A phenylalanine sits in the middle of this binding site on a DUF3240 domain-containing protein from Colwellia. It belongs to a strand that runs beside a helix bearing both acidic and hydrophobic side chains.

Target sequence: MPEQVIFTLNVPTELKDDVIDNLITFTSITGFNLKKINGYSKEHSQFDIAEQVAGYRAIYQIEVLIALKEVQHLKASLNPICQPAKLKYWLTPVIESAHF

Starting minibinder, 93 residues: SNVPKDMTVILFTEDTELQRQVRRRVREFLAEHNVEDYNMFFRYIIAENPVTGEIEKALKITVFELDGDIAGELEGTVREHVEKLGIDHEFLN

Structure prediction before any mutation:
Amino acid sequence: MPEQVIFTLNVPTELKDDVIDNLITFTSITGFNLKKINGYSKEHSQFDIAEQVAGYRAIYQIEVLIALKEVQHLKASLNPICQPAKLKYWLTPVIESAHF
Amino acid sequence: SNVPKDMTVILFTEDTELQRQVRRRVREFLAEHNVEDYNMFFRYIIAENPVTGEIEKALKITVFELDGDIAGELEGTVREHVEKLGIDHEFLN
Repeated sequence: MPEQVIFTLNVPTELKDDVIDNLITFTSITGFNLKKINGYSKEHSQFDIAEQVAGYRAIYQIEVLIALKEVQHLKASLNPICQPAKLKYWLTPVIESAHF
Repeated sequence: SNVPKDMTVILFTEDTELQRQVRRRVREFLAEHNVEDYNMFFRYIIAENPVTGEIEKALKITVFELDGDIAGELEGTVREHVEKLGIDHEFLN
């Protein structure tokens, strides 16, 4: 089992600031990245009319380097924001993380 | 191609509403200048506040790989905004 993972979460625009605020105050991480991306979905019924015409919607991708043993604490803290929207996350194992 | 530059600011405040206002100003600037793709990094640090001399918890925000003139303009805009809000701060280069 890896000691650290990258926790990745795609967040729609309307939830972005709540997730950022949660992560800024979460004590078991040293920081996180926020990337603005355009997302495509199989289920177009979640898109508003402008998004349905364009075939994508703007979303934000968040990446958090975190100890594997702390992932459940992070999930618990995000659950009130993310569970009602059924947001998908995934974990990527990290072989090594260090500073030069 | 242009030489990309980062814009980095350290905010000496734990007030989440002030932090949100700074983030909003950054996002608005990027939209106004048609920067459609960007990467930001957020990190709590322990640093000396340059205004008070005290060691404090602070929020470090970096916006990566901007066009150099855009990065300079963003820094100027953020500086004006944080000064108006009364947030102790430091820009890095």

All structures and outcomes here come from computational prediction, and none is measured. At the start, the binder's second strand pairs with the target strand around F32 and L34, while its first helix faces the target helix. Each variant is made from the running best and compared with it. Mutations always refer to the binder.

Is N39->A an upgrade over the starting design for binding?

Prediction: No, it's a downgrade. On the binder's second strand, N39 hydrogen bonds to target N33 and rests against target K35. Alanine lacks the amide and much of the reach, which may explain the loss, but the variant cannot be placed reliably on the target.

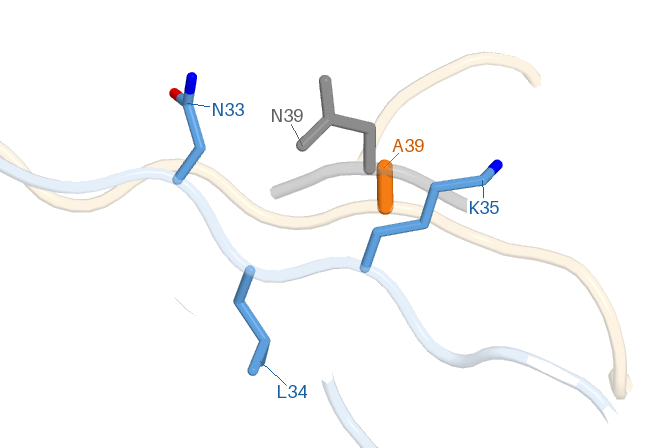
N39->A beside target N33, L34 and K35, with the old side chain gray, the new one orange and target residues blue. Throughout, dashed lines are the polar contacts of just the one model drawn; the text follows the consensus of the predictions, so the two can differ.

Relative to the running best, is the E36->D variant a tighter or a looser binder?

Prediction: Looser. Binder E36, in the loop before the second strand, makes a backbone hydrogen bond to target K36. Aspartate keeps both backbone and charge, so that contact does not explain the result, and the new pose is uncertain.

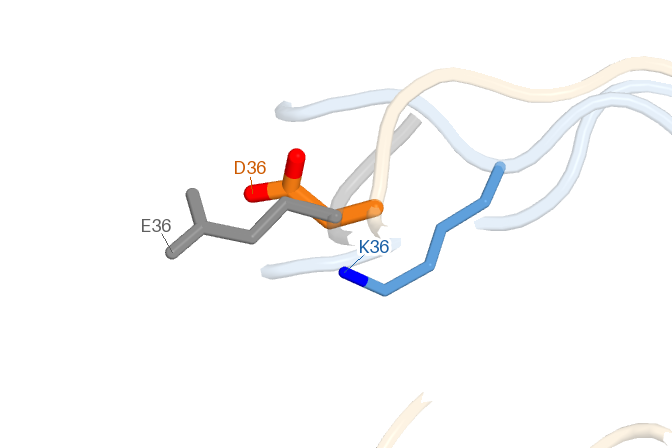
E36->D near target K36, with the variant laid onto the earlier pose.

Does R20->A/Y38->S give this binder better affinity than the running best has?

Prediction: No, poorer affinity. R20 on the binder's first helix forms salt bridges with target D18 and D21, while binder Y38 pairs backbones with target K36 and leans against it. Losing charge or bulk could matter, but the mutations come together and yield no dependable pose.

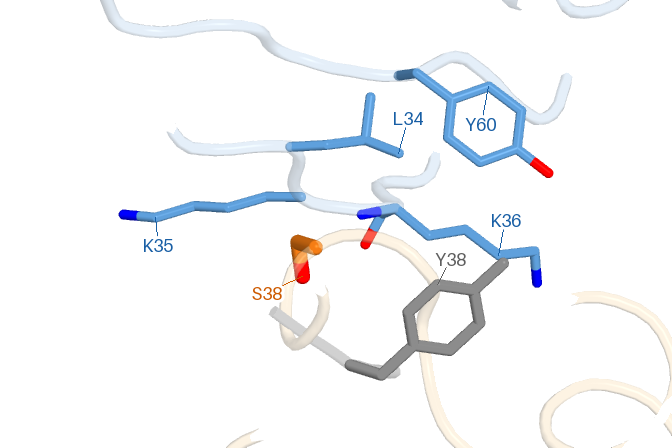
Y38->S, overlaid on the earlier pose, with target L34, K35, K36 and Y60.

Does F41->I/R43->H make this a better or a worse binder?

Prediction: A worse binder. Along the paired strands, binder F41 covers target G31, F32 and N33, and binder R43 lies against target T30. Where the replacements sit is unclear, and neither can be blamed alone.

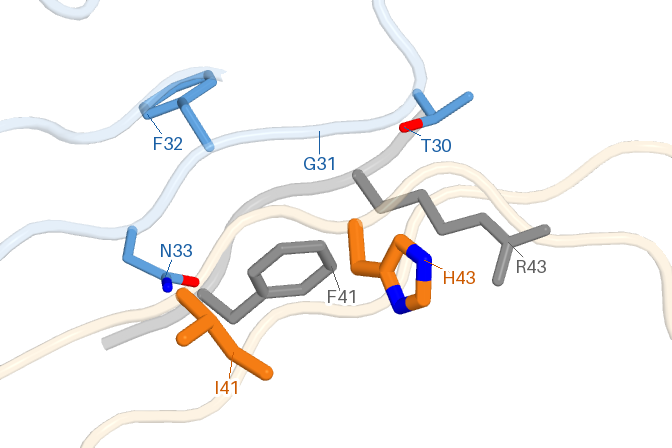
F41->I/R43->H opposite target T30, G31, F32 and N33.

Is R43->Y an upgrade over the running best?

Prediction: No, it's a downgrade, and the starting design stays in place. A flexible, charged side chain may suit the spot beside target T30 better than a rigid ring, although the tyrosine's contacts cannot be assigned with confidence.

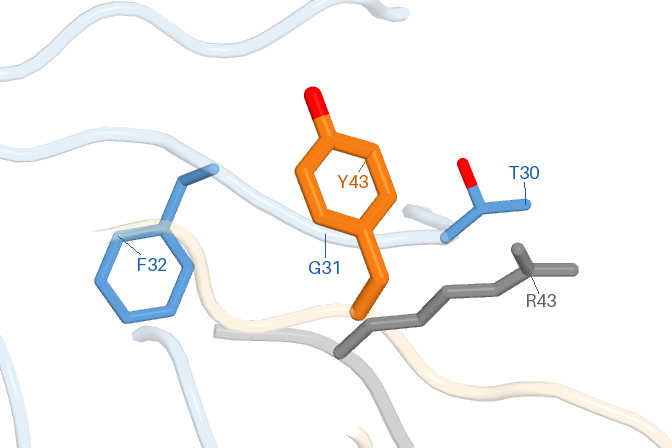
R43->Y beside target T30, G31 and F32.

Is the Y44->R variant a tighter or a looser binder than the running best?

Prediction: Much tighter, and Y44->R is carried forward. Tyrosine at this second-strand position rests on target I24. Arginine hydrogen bonds to the backbone of target I24 and I29, lies along T27 and T30, and pairs its own backbone with T30. It probably suits the carbonyl oxygens left exposed where the target helix ends. Elsewhere, binder T16 gains contact with target T25, while binder R20 loses its salt bridge to target D21.

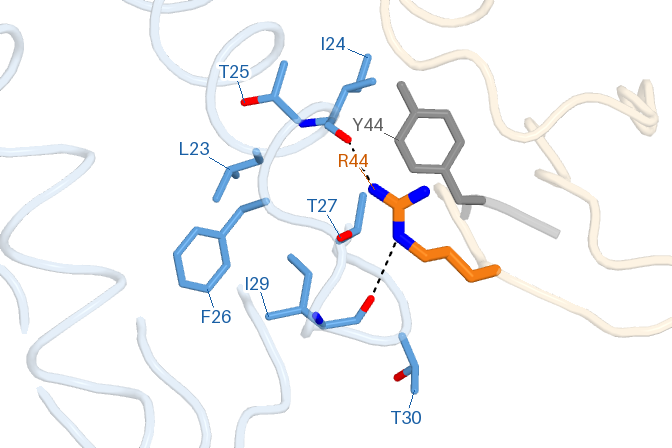
Y44->R among target L23, I24, F26, T27, I29 and T30.

Does Y38->L improve on the affinity of the running best?

Prediction: No, far poorer affinity. In the running best, binder Y38 hydrogen bonds to target K16. Leucine touches target L34 and pairs backbones with target K36, but has no hydroxyl for that bond. Binder N39 also loses its bond to the target K36 backbone, and binder M40 its packing with target L34, suggesting a disturbance along the strand.

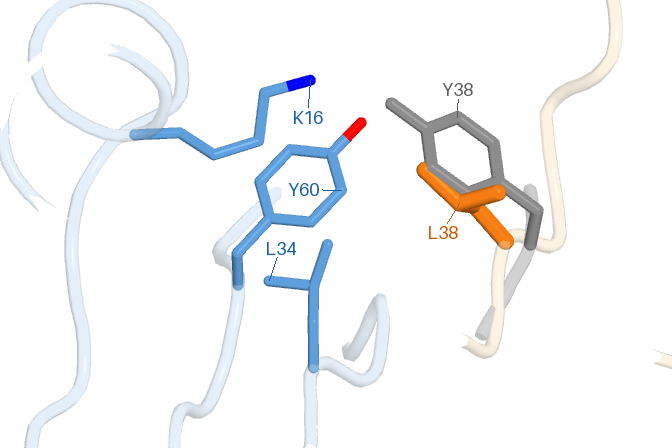
Y38->L with target K16, L34 and Y60.

Would R24->N turn this into a better or a worse binder?

Prediction: A worse binder. R24, on the binder's first helix, forms a salt bridge with target D21. The shorter, neutral asparagine only grazes that aspartate, so the lost charge pairing is the likely cost.

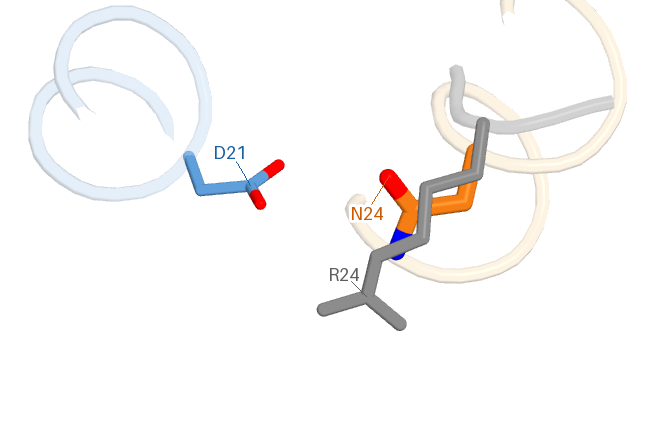
R24->N facing target D21.

Is R20->K an upgrade for binding?

Prediction: Yes, it's an upgrade, and it joins Y44->R in the running best. Arginine here lies against target D21, I24 and T25, and lysine keeps D21 and I24. Meanwhile, binder R44 gains hydrogen bonds to the backbone of target L23 and F26. The benefit may therefore be indirect, with the slimmer lysine letting R44 settle in, even though binder R27 comes near the like charge of target K16.

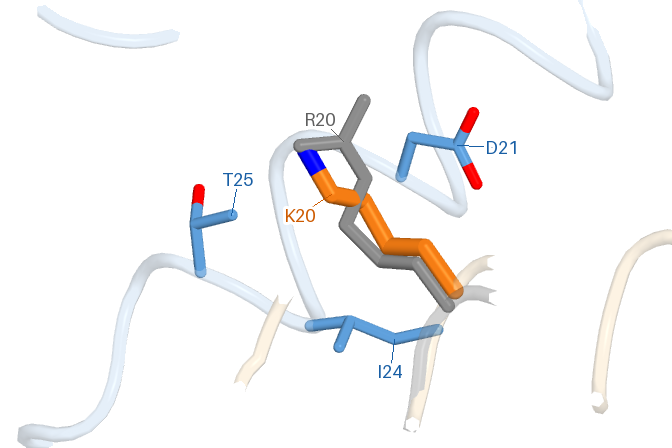
R20->K against target D21, I24 and T25.

Relative to the running best, does the F42->H variant bind more tightly or more loosely?

Prediction: Far more loosely. Binder F42 pairs backbones with target F32, the central phenylalanine, and also packs against it. The smaller, more polar histidine probably fits this hydrophobic spot poorly, though no trustworthy pose emerges to show how.

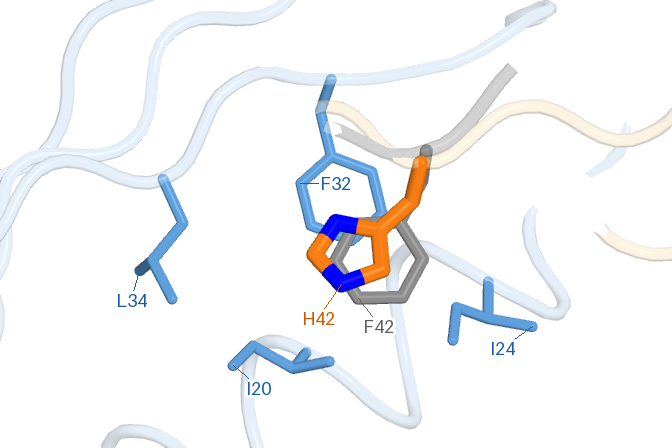
F42->H amid target I20, I24, F32 and L34.

Does T16->S give better affinity than the running best has?

Prediction: No, poorer affinity. T16 on the binder's first helix sits against target I24 and T25, which serine hardly reaches. Threonine's methyl group seems to supply useful packing, and a new contact between binder Q19 and target I24 apparently does not replace it.

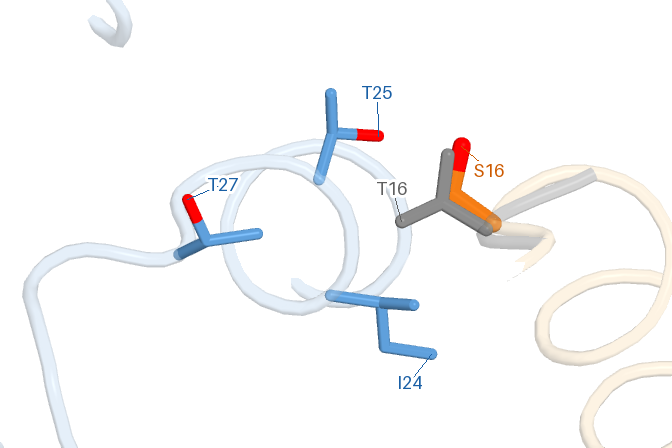
T16->S near target I24, T25 and T27.

Does K20->Q/R44->W make for a better or a worse binder?

Prediction: A far worse binder. Glutamine stays against target I24 and hydrogen bonds to the target D21 backbone. Tryptophan spreads over target I24 and I29 through F32 and keeps the backbone pairing with T30, but arginine's hydrogen bonds to the backbone of target L23, I24, F26 and I29 disappear. Broad packing seems a poor substitute for them, although the glutamine may share the blame.

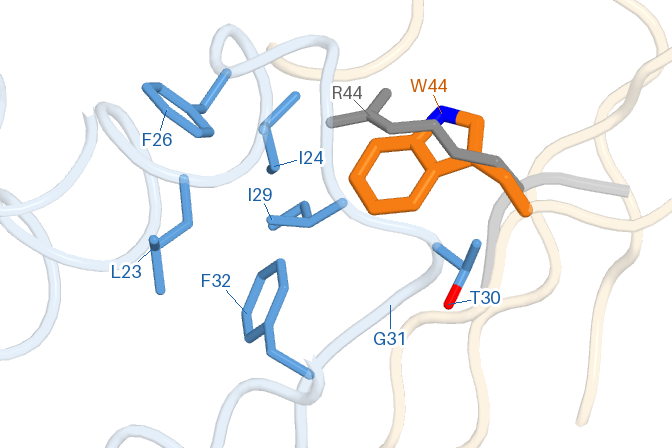
R44->W with target L23, I24, F26 and I29 through F32.

Is R27->K/R44->Q an upgrade over the running best?

Prediction: No, it's a large downgrade. On the binder's first helix, lysine preserves the salt bridge to target D17 and avoids the close approach to target K16. Glutamine holds on to target T30 but loses the hydrogen bonds around the end of the target helix. This again points to binder R44, though neither mutation is tested alone.

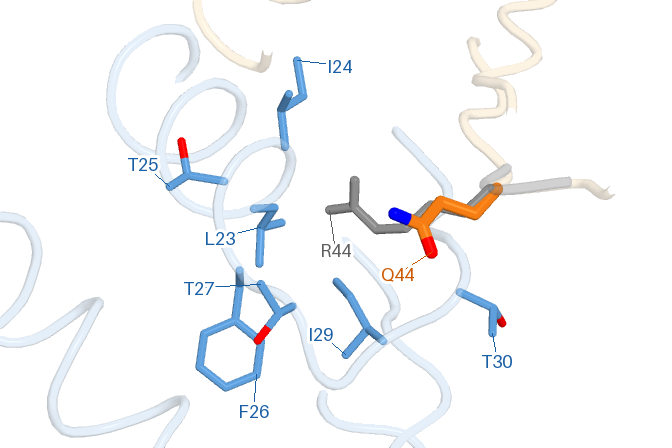
R44->Q beside target L23 through T27, I29 and T30.

Is the R23->S/F41->Q variant tighter or looser than the running best?

Prediction: Tighter, and both mutations are carried forward. R23 on the binder's first helix forms salt bridges with target D17 and D21 but sits near the positive target K16. Serine merely brushes target I20 and I24. Binder R27 now reaches target I20 and D21 and no longer crowds K16. On the strand, glutamine replaces phenylalanine's packing against target N33 with a hydrogen bond. Less repulsion, a better polar match or both could account for the gain.

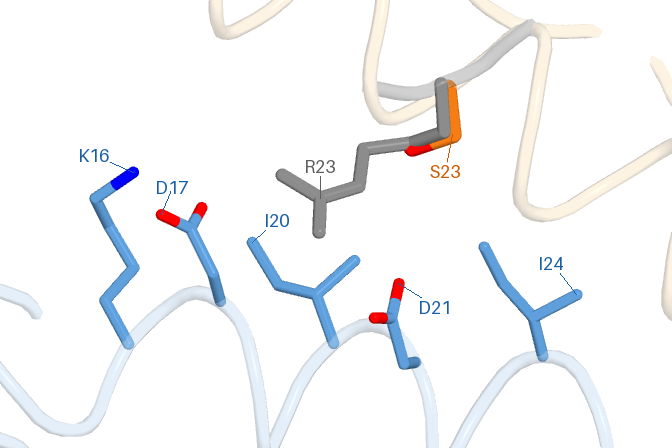
R23->S facing target K16, D17, I20, D21 and I24.

Does V82->L give this binder better affinity?

Prediction: No, about equal affinity, and the mutation is not kept. Neither side chain at this position on the binder's second helix makes lasting contact with the target, which fits a neutral result.

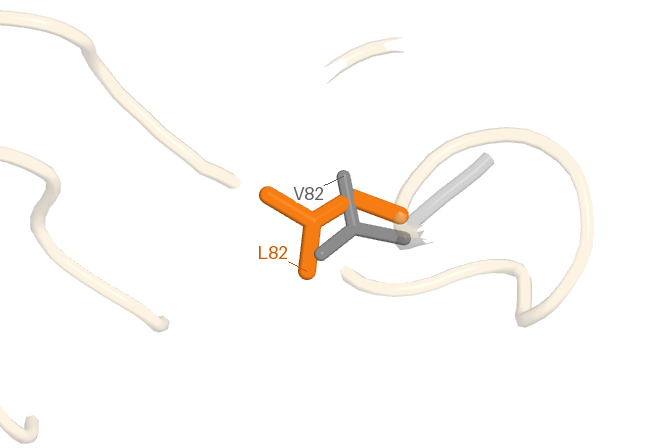
V82->L, with no target residue close enough to draw.

Does M40->D leave this a better or a worse binder?

Prediction: A worse binder. Both residues pair backbones with target L34 and rest against it, but with aspartate, neighboring binder Q41 loses its hydrogen bond to target N33. Placing a charge against leucine probably also costs favorable interactions with water.

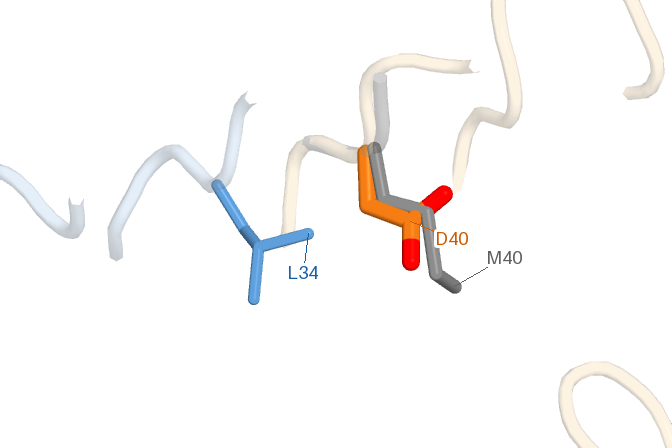
M40->D against target L34.

The best design overall carries R20->K/R23->S/F41->Q/Y44->R. It is predicted to bind far better than the start, with a confidently modelled interface.

Final sequence: SNVPKDMTVILFTEDTELQKQVSRRVREFLAEHNVEDYNMQFRRIIAENPVTGEIEKALKITVFELDGDIAGELEGTVREHVEKLGIDHEFLN

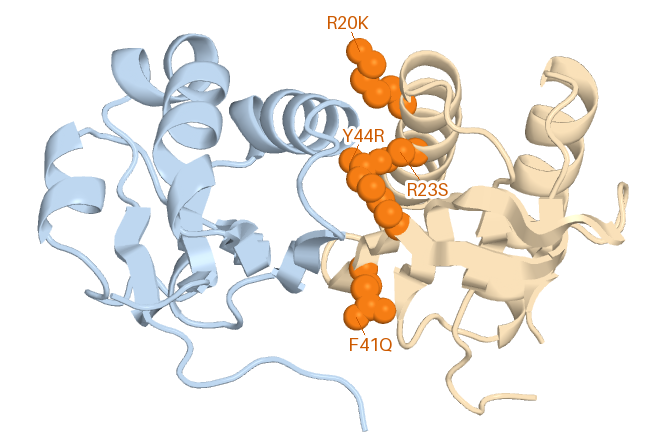
The final complex, with the target pale blue, the binder pale orange and side chains that differ from the start as orange spheres.

The predictions favor a binder that pairs a strand with target T30, F32 and L34 and lays a helix along the target helix. On the binder strand, the strongest preferences are arginine at 44 to hydrogen bond with backbone where the target helix ends, phenylalanine at 42 for the hydrophobic patch of target I20, I24 and F32, and tyrosine at 38 to reach target K16. Binder M40 adds nonpolar packing, while N39, Q41 and R43 offer hydrogen bonds. In the preceding loop, glutamate is preferred to aspartate at 36.

On the binder helix, the predictions favor threonine at 16 and lysine at 20 for packing near target I24 and T25, and arginine over asparagine at 24. Binder R27 pairs with target D17 and D21, and serine suffices at 23, at least alongside Q41. The changes to avoid are a polar residue at 42, an acid at 40, and replacements that remove the side-chain hydrogen bonds at 38, 39 or 44. Crowding positive charge near target K16 may also be unfavorable.